# Shaping an antibody interface against a DUF6894 protein

The target was the DUF6894 domain-containing protein from Bradyrhizobium erythrophlei.

Target sequence: MQKFFFDMKDGVPLRDSVGLEFKTNADAIAHCKVLAQHFRDESLRDDQDLEISVVNALGREIHRQFVHRE

Starting antibody Fv, with VH and VL each numbered sequentially: VH: EVKLVESGGGLVQPGGSLKLSCAASGITISNKGMSWVRQTPEKRLEWVAYINYNGKRIYYPDTVKGRFTISRDNAKNSLYLQMSSLRSEDTAMYYCARGLNGGVIYAGMDVWGAGTTVTVSS VL: DIQMTQSPSSLSASLGGKVTITCKASQDINNFLAWYQHKPGKGPRLLIQYGYSLMPDIPSRFTGSGSGRDYSFSISNLEPEDIAIYYCLQWRKSPTFGGGTQLEIK

Modelled complex:
Amino acid sequence: MQKFFFDMKDGVPLRDSVGLEFKTNADAIAHCKVLAQHFRDESLRDDQDLEISVVNALGREIHRQFVHRE
Amino acid sequence: EVKLVESGGGLVQPGGSLKLSCAASGITISNKGMSWVRQTPEKRLEWVAYINYNGKRIYYPDTVKGRFTISRDNAKNSLYLQMSSLRSEDTAMYYCARGLNGGVIYAGMDVWGAGTTVTVSS
Amino acid sequence: DIQMTQSPSSLSASLGGKVTITCKASQDINNFLAWYQHKPGKGPRLLIQYGYSLMPDIPSRFTGSGSGRDYSFSISNLEPEDIAIYYCLQWRKSPTFGGGTQLEIK
Repeated sequence: MQKFFFDMKDGVPLRDSVGLEFKTNADAIAHCKVLAQHFRDESLRDDQDLEISVVNALGREIHRQFVHRE
Repeated sequence: EVKLVESGGGLVQPGGSLKLSCAASGITISNKGMSWVRQTPEKRLEWVAYINYNGKRIYYPDTVKGRFTISRDNAKNSLYLQMSSLRSEDTAMYYCARGLNGGVIYAGMDVWGAGTTVTVSS
Repeated sequence: DIQMTQSPSSLSASLGGKVTITCKASQDINNFLAWYQHKPGKGPRLLIQYGYSLMPDIPSRFTGSGSGRDYSFSISNLEPEDIAIYYCLQWRKSPTFGGGTQLEIK
């Protein structure tokens, strides 16, 4: 099990200080897609620049995606 | 040592108005989402307002929508709840709470105040 | 809105024992669920987020599990400090709390 952090960016970095554990990078990246869908469902306005970054325990970003665009 | 302090509670008649304040000290709230949560006399917890770090995302449940207004002043490290058209059902202990991050609408809340009491009674 | 049905409403257990509290959601919440402890005169305390993830400084004797609509929270090795009301909160949509569980230690 490895710890991954799910940082958000909405003009400024909004760091995840807690993180979640997953067995693989692929599992953490899959969770990022679930989070992005969750925030798409809750949007009050179109936040084209909202991003989620997946960061491993060493501080390395292993994935990044926009919430509202591809 | 983290502190959120609510104030402005009191006794008010139905139909009245009241403004609650929440001052943060020892922590910064300007990069965090903030919420108001109330505990009823029956010990139920109800979430009543959310505002994200920059105030661009604000949410209310239908029970208070149109009557309550959440706002923040990041320069003063403060959160507010303006309540109007108050009903007996709004009687509760009101808590100010800081979210885990600034962009998550309904994230868990890691820092809470001790609350301020609002009583709506004839 | 998503309704959270929390059980039991109250329970009593012995020091050093184990208790389990459940929450059932009216629809799938995909682990968007938190567990809170609330003691008189204080604000609620976040114990667990995302169904199972312990907050910093929370002892591992607190555990959370579940998926979909069905979630469980357990306290093992009960201590006197654990006397409190416990609540689940879903945050998949507009946040709603379970009805709470009063824990007593006899």

All structures and outcomes below were computed, and none was measured by experiment.

## Trial 1: VH A107S

The binder with VH A107S was a stronger predicted hit than the starting design and became the baseline. Neither side chain at this CDR-H3 position kept contact with the target, so the effect was probably indirect. Elsewhere, VH Y53 gained a hydrogen bond to target D10 and VL K93 settled against target E42, while VH Y59 lost its packing against target L44.

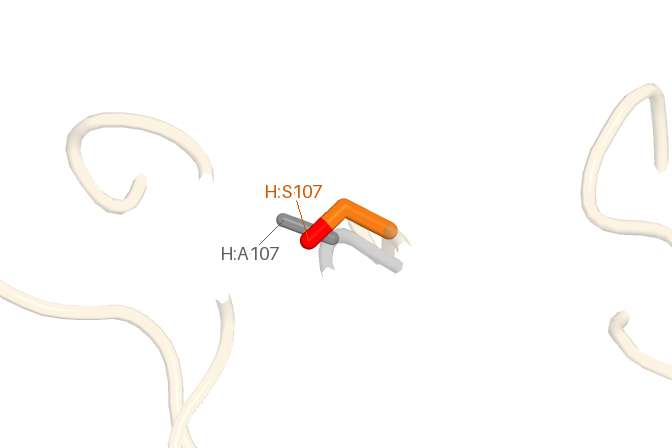
VH A107S is shown with the old side chain gray and the new one orange; target residues, blue in close-ups, are too distant to appear here. The close-ups each come from a single predicted structure, whose polar contacts are dashed; the discussion ignores those that don't recur across predictions.

## Trial 2: VL Q49I and S53R

When VL Q49I and S53R were applied, predicted binding fell far below the baseline. Framework residue VL Q49 had rested against target L20, and VL S53 in CDR-L2 had grazed target G19 and L20. The mutant could not be placed reliably on the target, leaving the responsible mutation unknown.

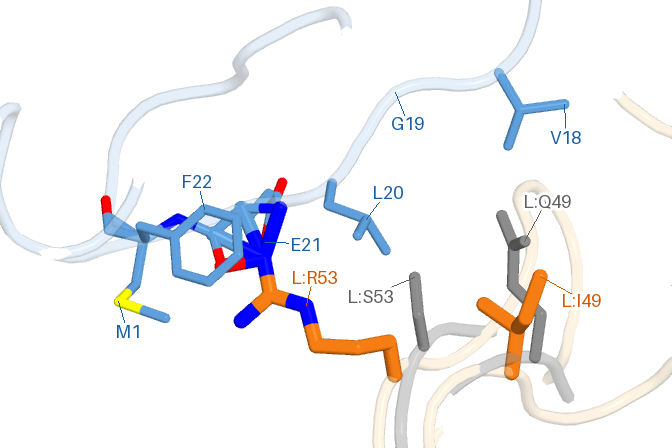
VL Q49I and S53R are shown near target V18, G19, L20, E21 and F22.

## Trial 3: VH N31F, Y53R and Y59F

Adding VH N31F, Y53R and Y59F was expected to make binding much weaker. In CDR-H2, VH Y53 had lain against target D10, V12 and L14 while hydrogen bonding to D10, and VH Y59 had bonded to the backbone of target E42. VH N31 had only brushed target L14. Losing the tyrosine contacts was a plausible cause, but no dependable complex emerged to show it.

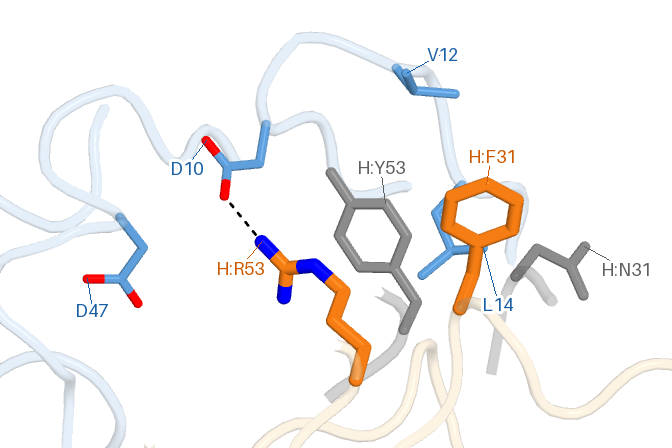
VH Y53R and N31F appear with target D10, V12, L14 and D47.

## Trial 4: VL N30R, S53T and K93R

With VL N30R, S53T and K93R, the binder was a weaker predicted hit than the baseline. VL R93 formed salt bridges with target D41 and E42, VL T53 leaned on target L20, and VL R30 skimmed target Q37. VL Y52 lost its hydrogen bond to the backbone of target E21, but the contacts mostly looked favorable and did not explain the decline.

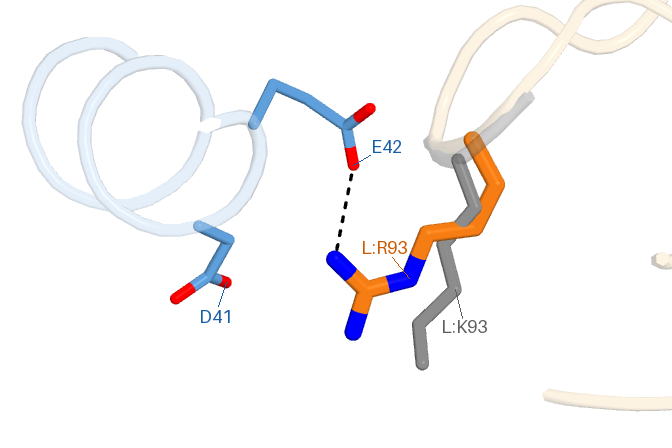
VL K93R is shown beside target D41 and E42.

## Trial 5: VH N52S and Y106D, VL K93N

Once VH N52S, VH Y106D and VL K93N were applied, computed binding dropped sharply, and no trustworthy pose was found. VH Y106 had hydrogen bonded to target E42, VL K93 had lain against the same glutamate, and VH N52 had lacked a lasting partner. An aspartate near that acidic residue may have been repelled.

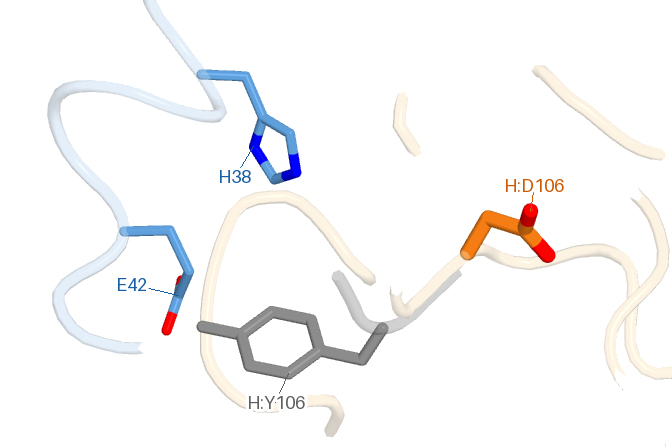
VH Y106D is shown with target H38 and E42.

## Trial 6: VH N52S and I105D, VL K93S

Adding VH N52S, VH I105D and VL K93S was predicted to weaken binding. VH I105 in CDR-H3 had fitted against target F39 and E42, whereas aspartate only grazed target F39 and R45. VL S93 scarcely reached target E42, and VH S52 had no stable contact. A carboxylate probably suited the aromatic and acidic surface poorly.

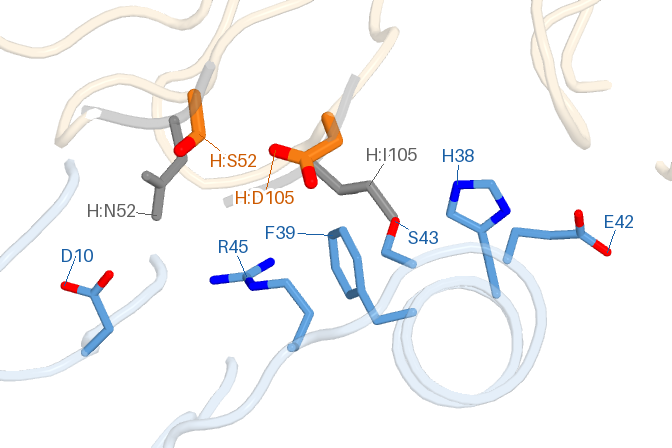
VH I105D and N52S appear with target D10, H38, F39, E42 and R45.

## Trial 7: VH I105L, VL Y52S

The binder with VH I105L and VL Y52S was a stronger predicted hit and became the baseline. Leucine kept the contacts with target F39 and E42 and also reached H38, perhaps because it branches farther from the backbone than isoleucine. VH R57 gained a salt bridge to target D46, and VL P56 met target V18.

These gains apparently outweighed the losses. VL S52 lacked the tyrosine's hydrogen bond to the backbone of target E21, VL W91 and the backbone of VL R92 released target H38, and VL K93 loosened from target E42. Neither mutation could be credited alone.

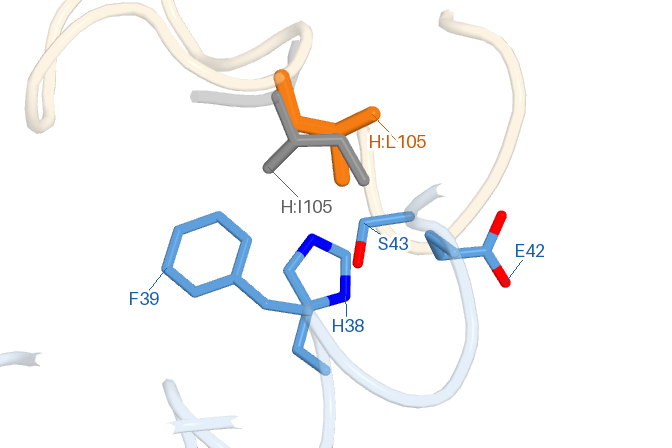
VH I105L is shown with target H38, F39, E42 and S43.

## Trial 8: VH Y53R

When VH Y53R was applied alone, predicted binding went down steeply. Arginine formed a salt bridge with target D10 but gave up the tyrosine's hydrogen bonds to that residue's side chain and backbone, along with its packing against target D10, V12 and L14. Charge pairing seemed a poor substitute for a ring that covered nonpolar surface while presenting a hydroxyl.

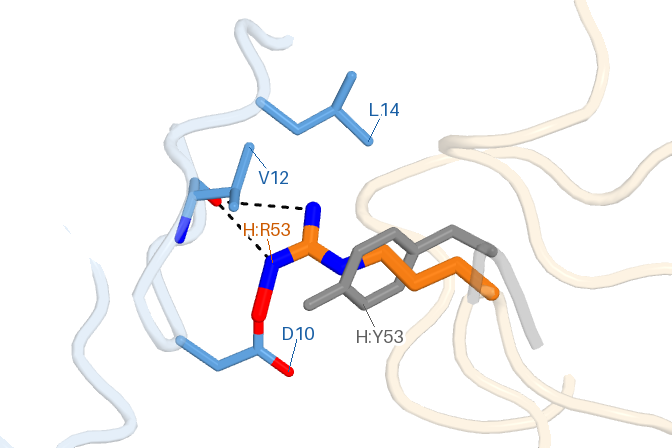
VH Y53R is shown beside target D10, V12 and L14.

## Trial 9: VH R57Q, VL K93E

Adding VH R57Q and VL K93E was expected to make binding far weaker, and the modelled placement was unreliable. VH R57 in CDR-H2 had contacted target L44 and formed salt bridges with D46 and D47, while VL K93 had sat at the edge of target E42. Both mutations made the binder more negative opposite acidic residues, a likely penalty.

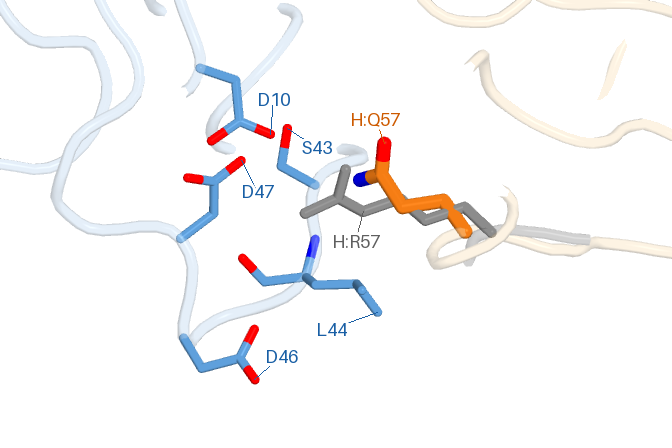
VH R57Q appears with target D10, S43, L44, D46 and D47.

## Trial 10: VH G103P and L105D

The binder carrying VH G103P and L105D was a much weaker predicted hit than the baseline. Proline added contact with target D10 and L14, but aspartate exchanged leucine's fit against target H38, F39 and E42 for glancing contacts with F39 and L44. VH Y53 also lost a hydrogen bond to target D10, and VH R57 its salt bridge to target D46. As in trial 6, the aspartate was suspect but was not tested alone.

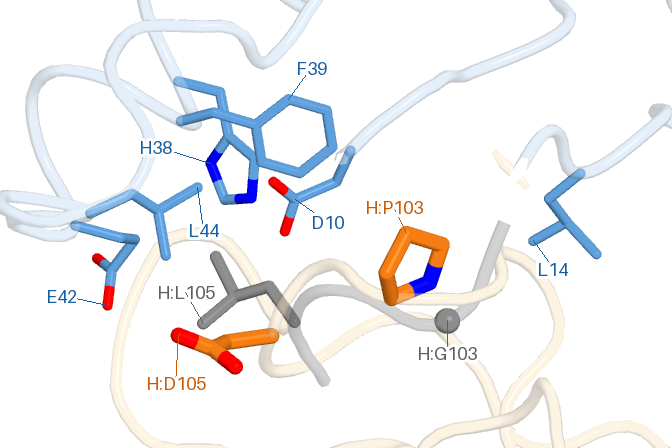
VH L105D and G103P appear with target D10, L14, H38, F39, E42 and L44.

## Trial 11: VH R57Y and N101H, VL Y50I

With VH R57Y, VH N101H and VL Y50I applied, computed binding fell a long way. VH Y57 lay against target R45, without arginine's salt bridges to target D46 and D47. VL I50 kept target L20 and H31 but no longer reached L35, and VH H101 remained peripheral. Lost charge pairing and reduced nonpolar coverage may both have contributed.

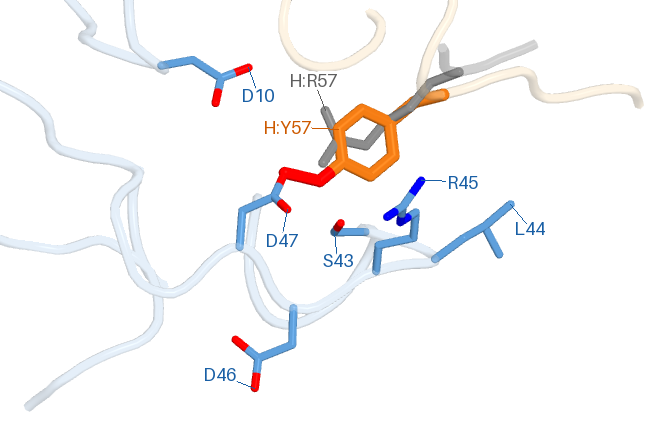
VH R57Y is shown near target L44, R45, D46 and D47.

## Trial 12: VH Y53L, VL Y50L and R92G

Adding VH Y53L, VL Y50L and VL R92G was predicted to weaken binding greatly, and no credible complex resulted. VL R92 in CDR-L3 had hydrogen bonded to target H38 and formed salt bridges with D41 and E42, which glycine has no side chain to do. The leucines replaced aromatic rings at the target's D10 and L20 patches, so the damage was probably widespread.

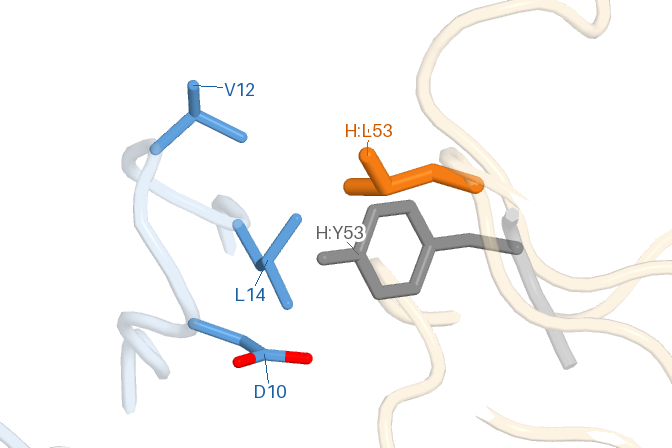
VH Y53L is shown with target D10, V12 and L14.

## Trial 13: VH N54Y and G102D, VL R92M

The binder with VH N54Y, VH G102D and VL R92M was a far weaker predicted hit, and its position on the target was uncertain. VH N54 and G102 had only skimmed target D10 and L14, respectively. Methionine is long but uncharged, so losing the salt bridges from VL R92 to target D41 and E42 offered one explanation.

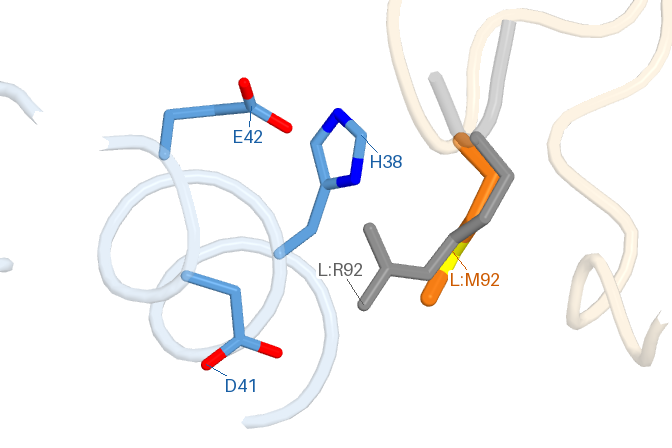
VL R92M appears beside target H38, D41 and E42.

## Trial 14: VH Y53I, VL F32H

When VH Y53I and VL F32H were applied, predicted binding dropped heavily, with no reliable structure to inspect. VL F32 in CDR-L1 had covered V34, L35 and H38 on the target helix. The more polar histidine may have matched that surface less well, while isoleucine could not supply the hydrogen bonds from VH Y53 to target D10.

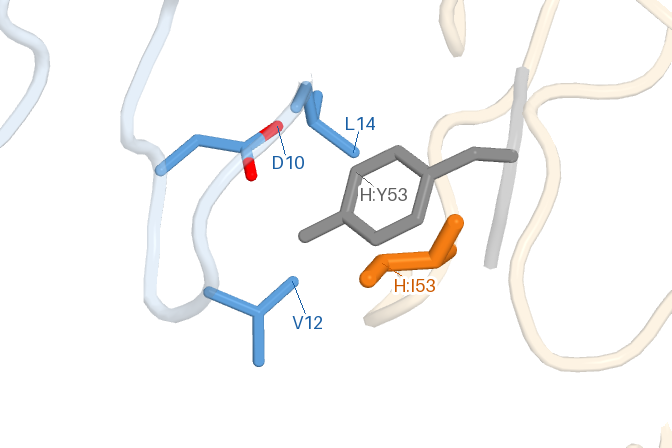
VH Y53I is shown near target D10, V12 and L14.

## Trial 15: VH Y59E and L105H, VL S53K

Adding VH Y59E, VH L105H and VL S53K was predicted to make binding tighter, and this design became the baseline. Where serine had grazed target L20, VL K53 lay across L20 and F22 and hydrogen bonded to the backbone of target E21. Lysine can suit such a strand by offering both a long hydrocarbon stem and a terminal donor.

VH H105 kept target F39 and E42 but not H38, and VH E59 only brushed target L44. VH R57 lost its salt bridge to target D47, and VH Y106 its hydrogen bond to target E42. The lysine made the clearest new contacts, although its contribution was not isolated.

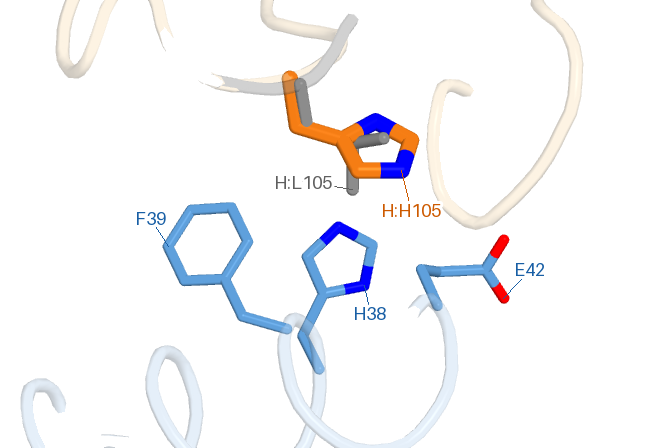
VH L105H is shown with target H38, F39 and E42.

## Trial 16: VH G102D, VL R92S

With VH G102D and VL R92S, the binder was a much weaker predicted hit than the baseline. Serine lost arginine's hydrogen bond to target H38 and its salt bridges to D41 and E42. VH D102 met target F39 while VH V104 lost it, putting a charged group in place of a nonpolar partner. Either change could have been costly.

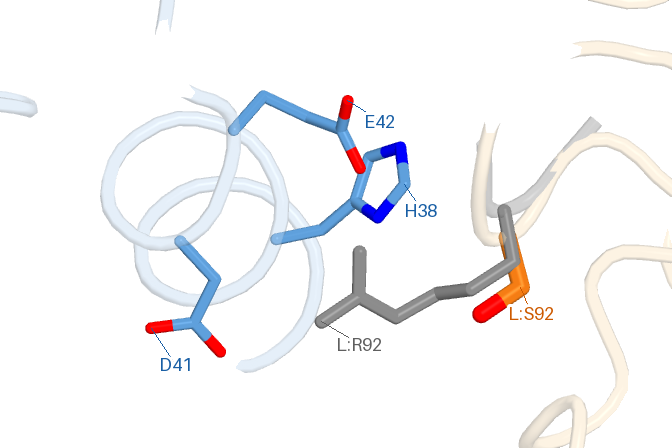
VL R92S appears with target H38, D41 and E42.

## Trial 17: VH K32Y and H105P, VL K93R

Once VH K32Y, VH H105P and VL K93R were applied, computed binding went down. VH P105 held target F39 but lost E42, VH Y32 just reached target S17, and VH Y53 slipped off target V12. New salt bridges from VL R93 and VH R57 to target E42 apparently did not make up for the lost packing.

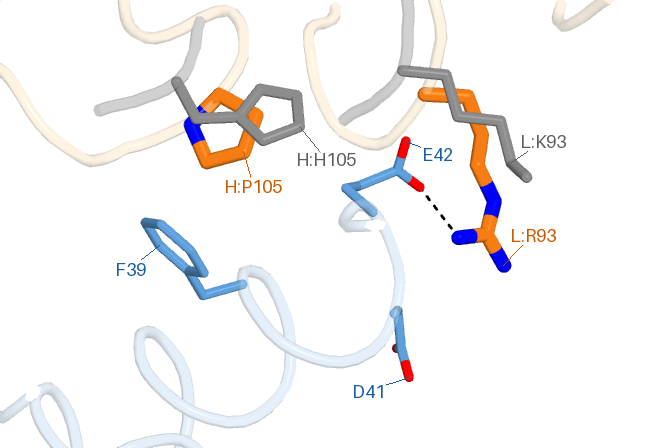
VH H105P and VL K93R are shown with target F39, D41 and E42.

## Trial 18: VH Y53Q, VL F32Y and Y50W

Adding VH Y53Q, VL F32Y and VL Y50W was expected to make binding much weaker, and the binder shifted on the target. VH Q53 left target D10 and V12, keeping L14 and bonding to the backbone of R15. VL Y32 moved from target V34, L35 and H38 to H31, while VL W50 traded target H31 and L35 for F22. Fresh contacts along the target loop from L14 to V18 seemed insufficient to offset the reduced coverage of the helix.

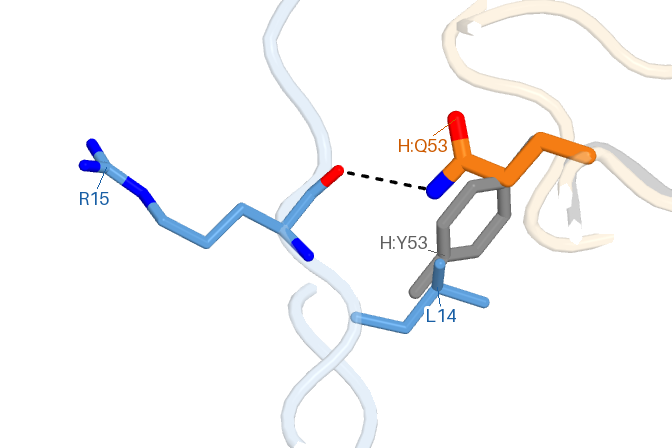
VH Y53Q is shown near target L14 and R15, with the old binder laid onto the new pose.

## What the target wants from a binder

The best design came from trial 15 and was predicted to bind far better than the starting antibody, with a confidently modelled interface. It carried VH Y59E, I105H and A107S, together with VL Y52S and S53K.

Final sequence: VH: EVKLVESGGGLVQPGGSLKLSCAASGITISNKGMSWVRQTPEKRLEWVAYINYNGKRIEYPDTVKGRFTISRDNAKNSLYLQMSSLRSEDTAMYYCARGLNGGVHYSGMDVWGAGTTVTVSS VL: DIQMTQSPSSLSASLGGKVTITCKASQDINNFLAWYQHKPGKGPRLLIQYGSKLMPDIPSRFTGSGSGRDYSFSISNLEPEDIAIYYCLQWRKSPTFGGGTQLEIK

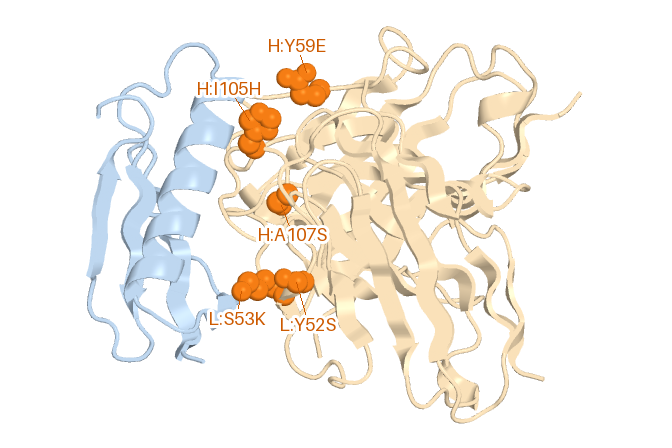
The whole final complex is shown with the target pale blue, the binder pale orange and the side chains that differ from the start as orange spheres.

The predictions most clearly favored tyrosine at VH 53, covering target V12 and L14 and hydrogen bonding to D10. Every design that replaced it fared far worse, including one with no other mutation.

The other interface preferences were inferred from combined mutations and modelled contacts. Along the target helix, the predictions favored arginine at VL 92 for target H38, D41 and E42, phenylalanine at VL 32 for target V34, L35 and H38, and leucine or histidine at VH 105 for target F39 and E42. Nonpolar VH V104 covered target M8, F39 and L50. Around target L20, they favored VL Q49, VL Y50 and lysine at VL 53. Away from direct contact, serine was preferred to alanine at VH 107.

The predictions disfavored designs with aspartate at VH 102, 105 or 106, and those that removed arginine from VH 57 or VL 92. Extra salt bridges were not enough in themselves, since both designs with VL K93R gained them and still fell behind. The favored binder combined close packing with hydrogen bonds and kept its arginine against the acidic end of the target helix.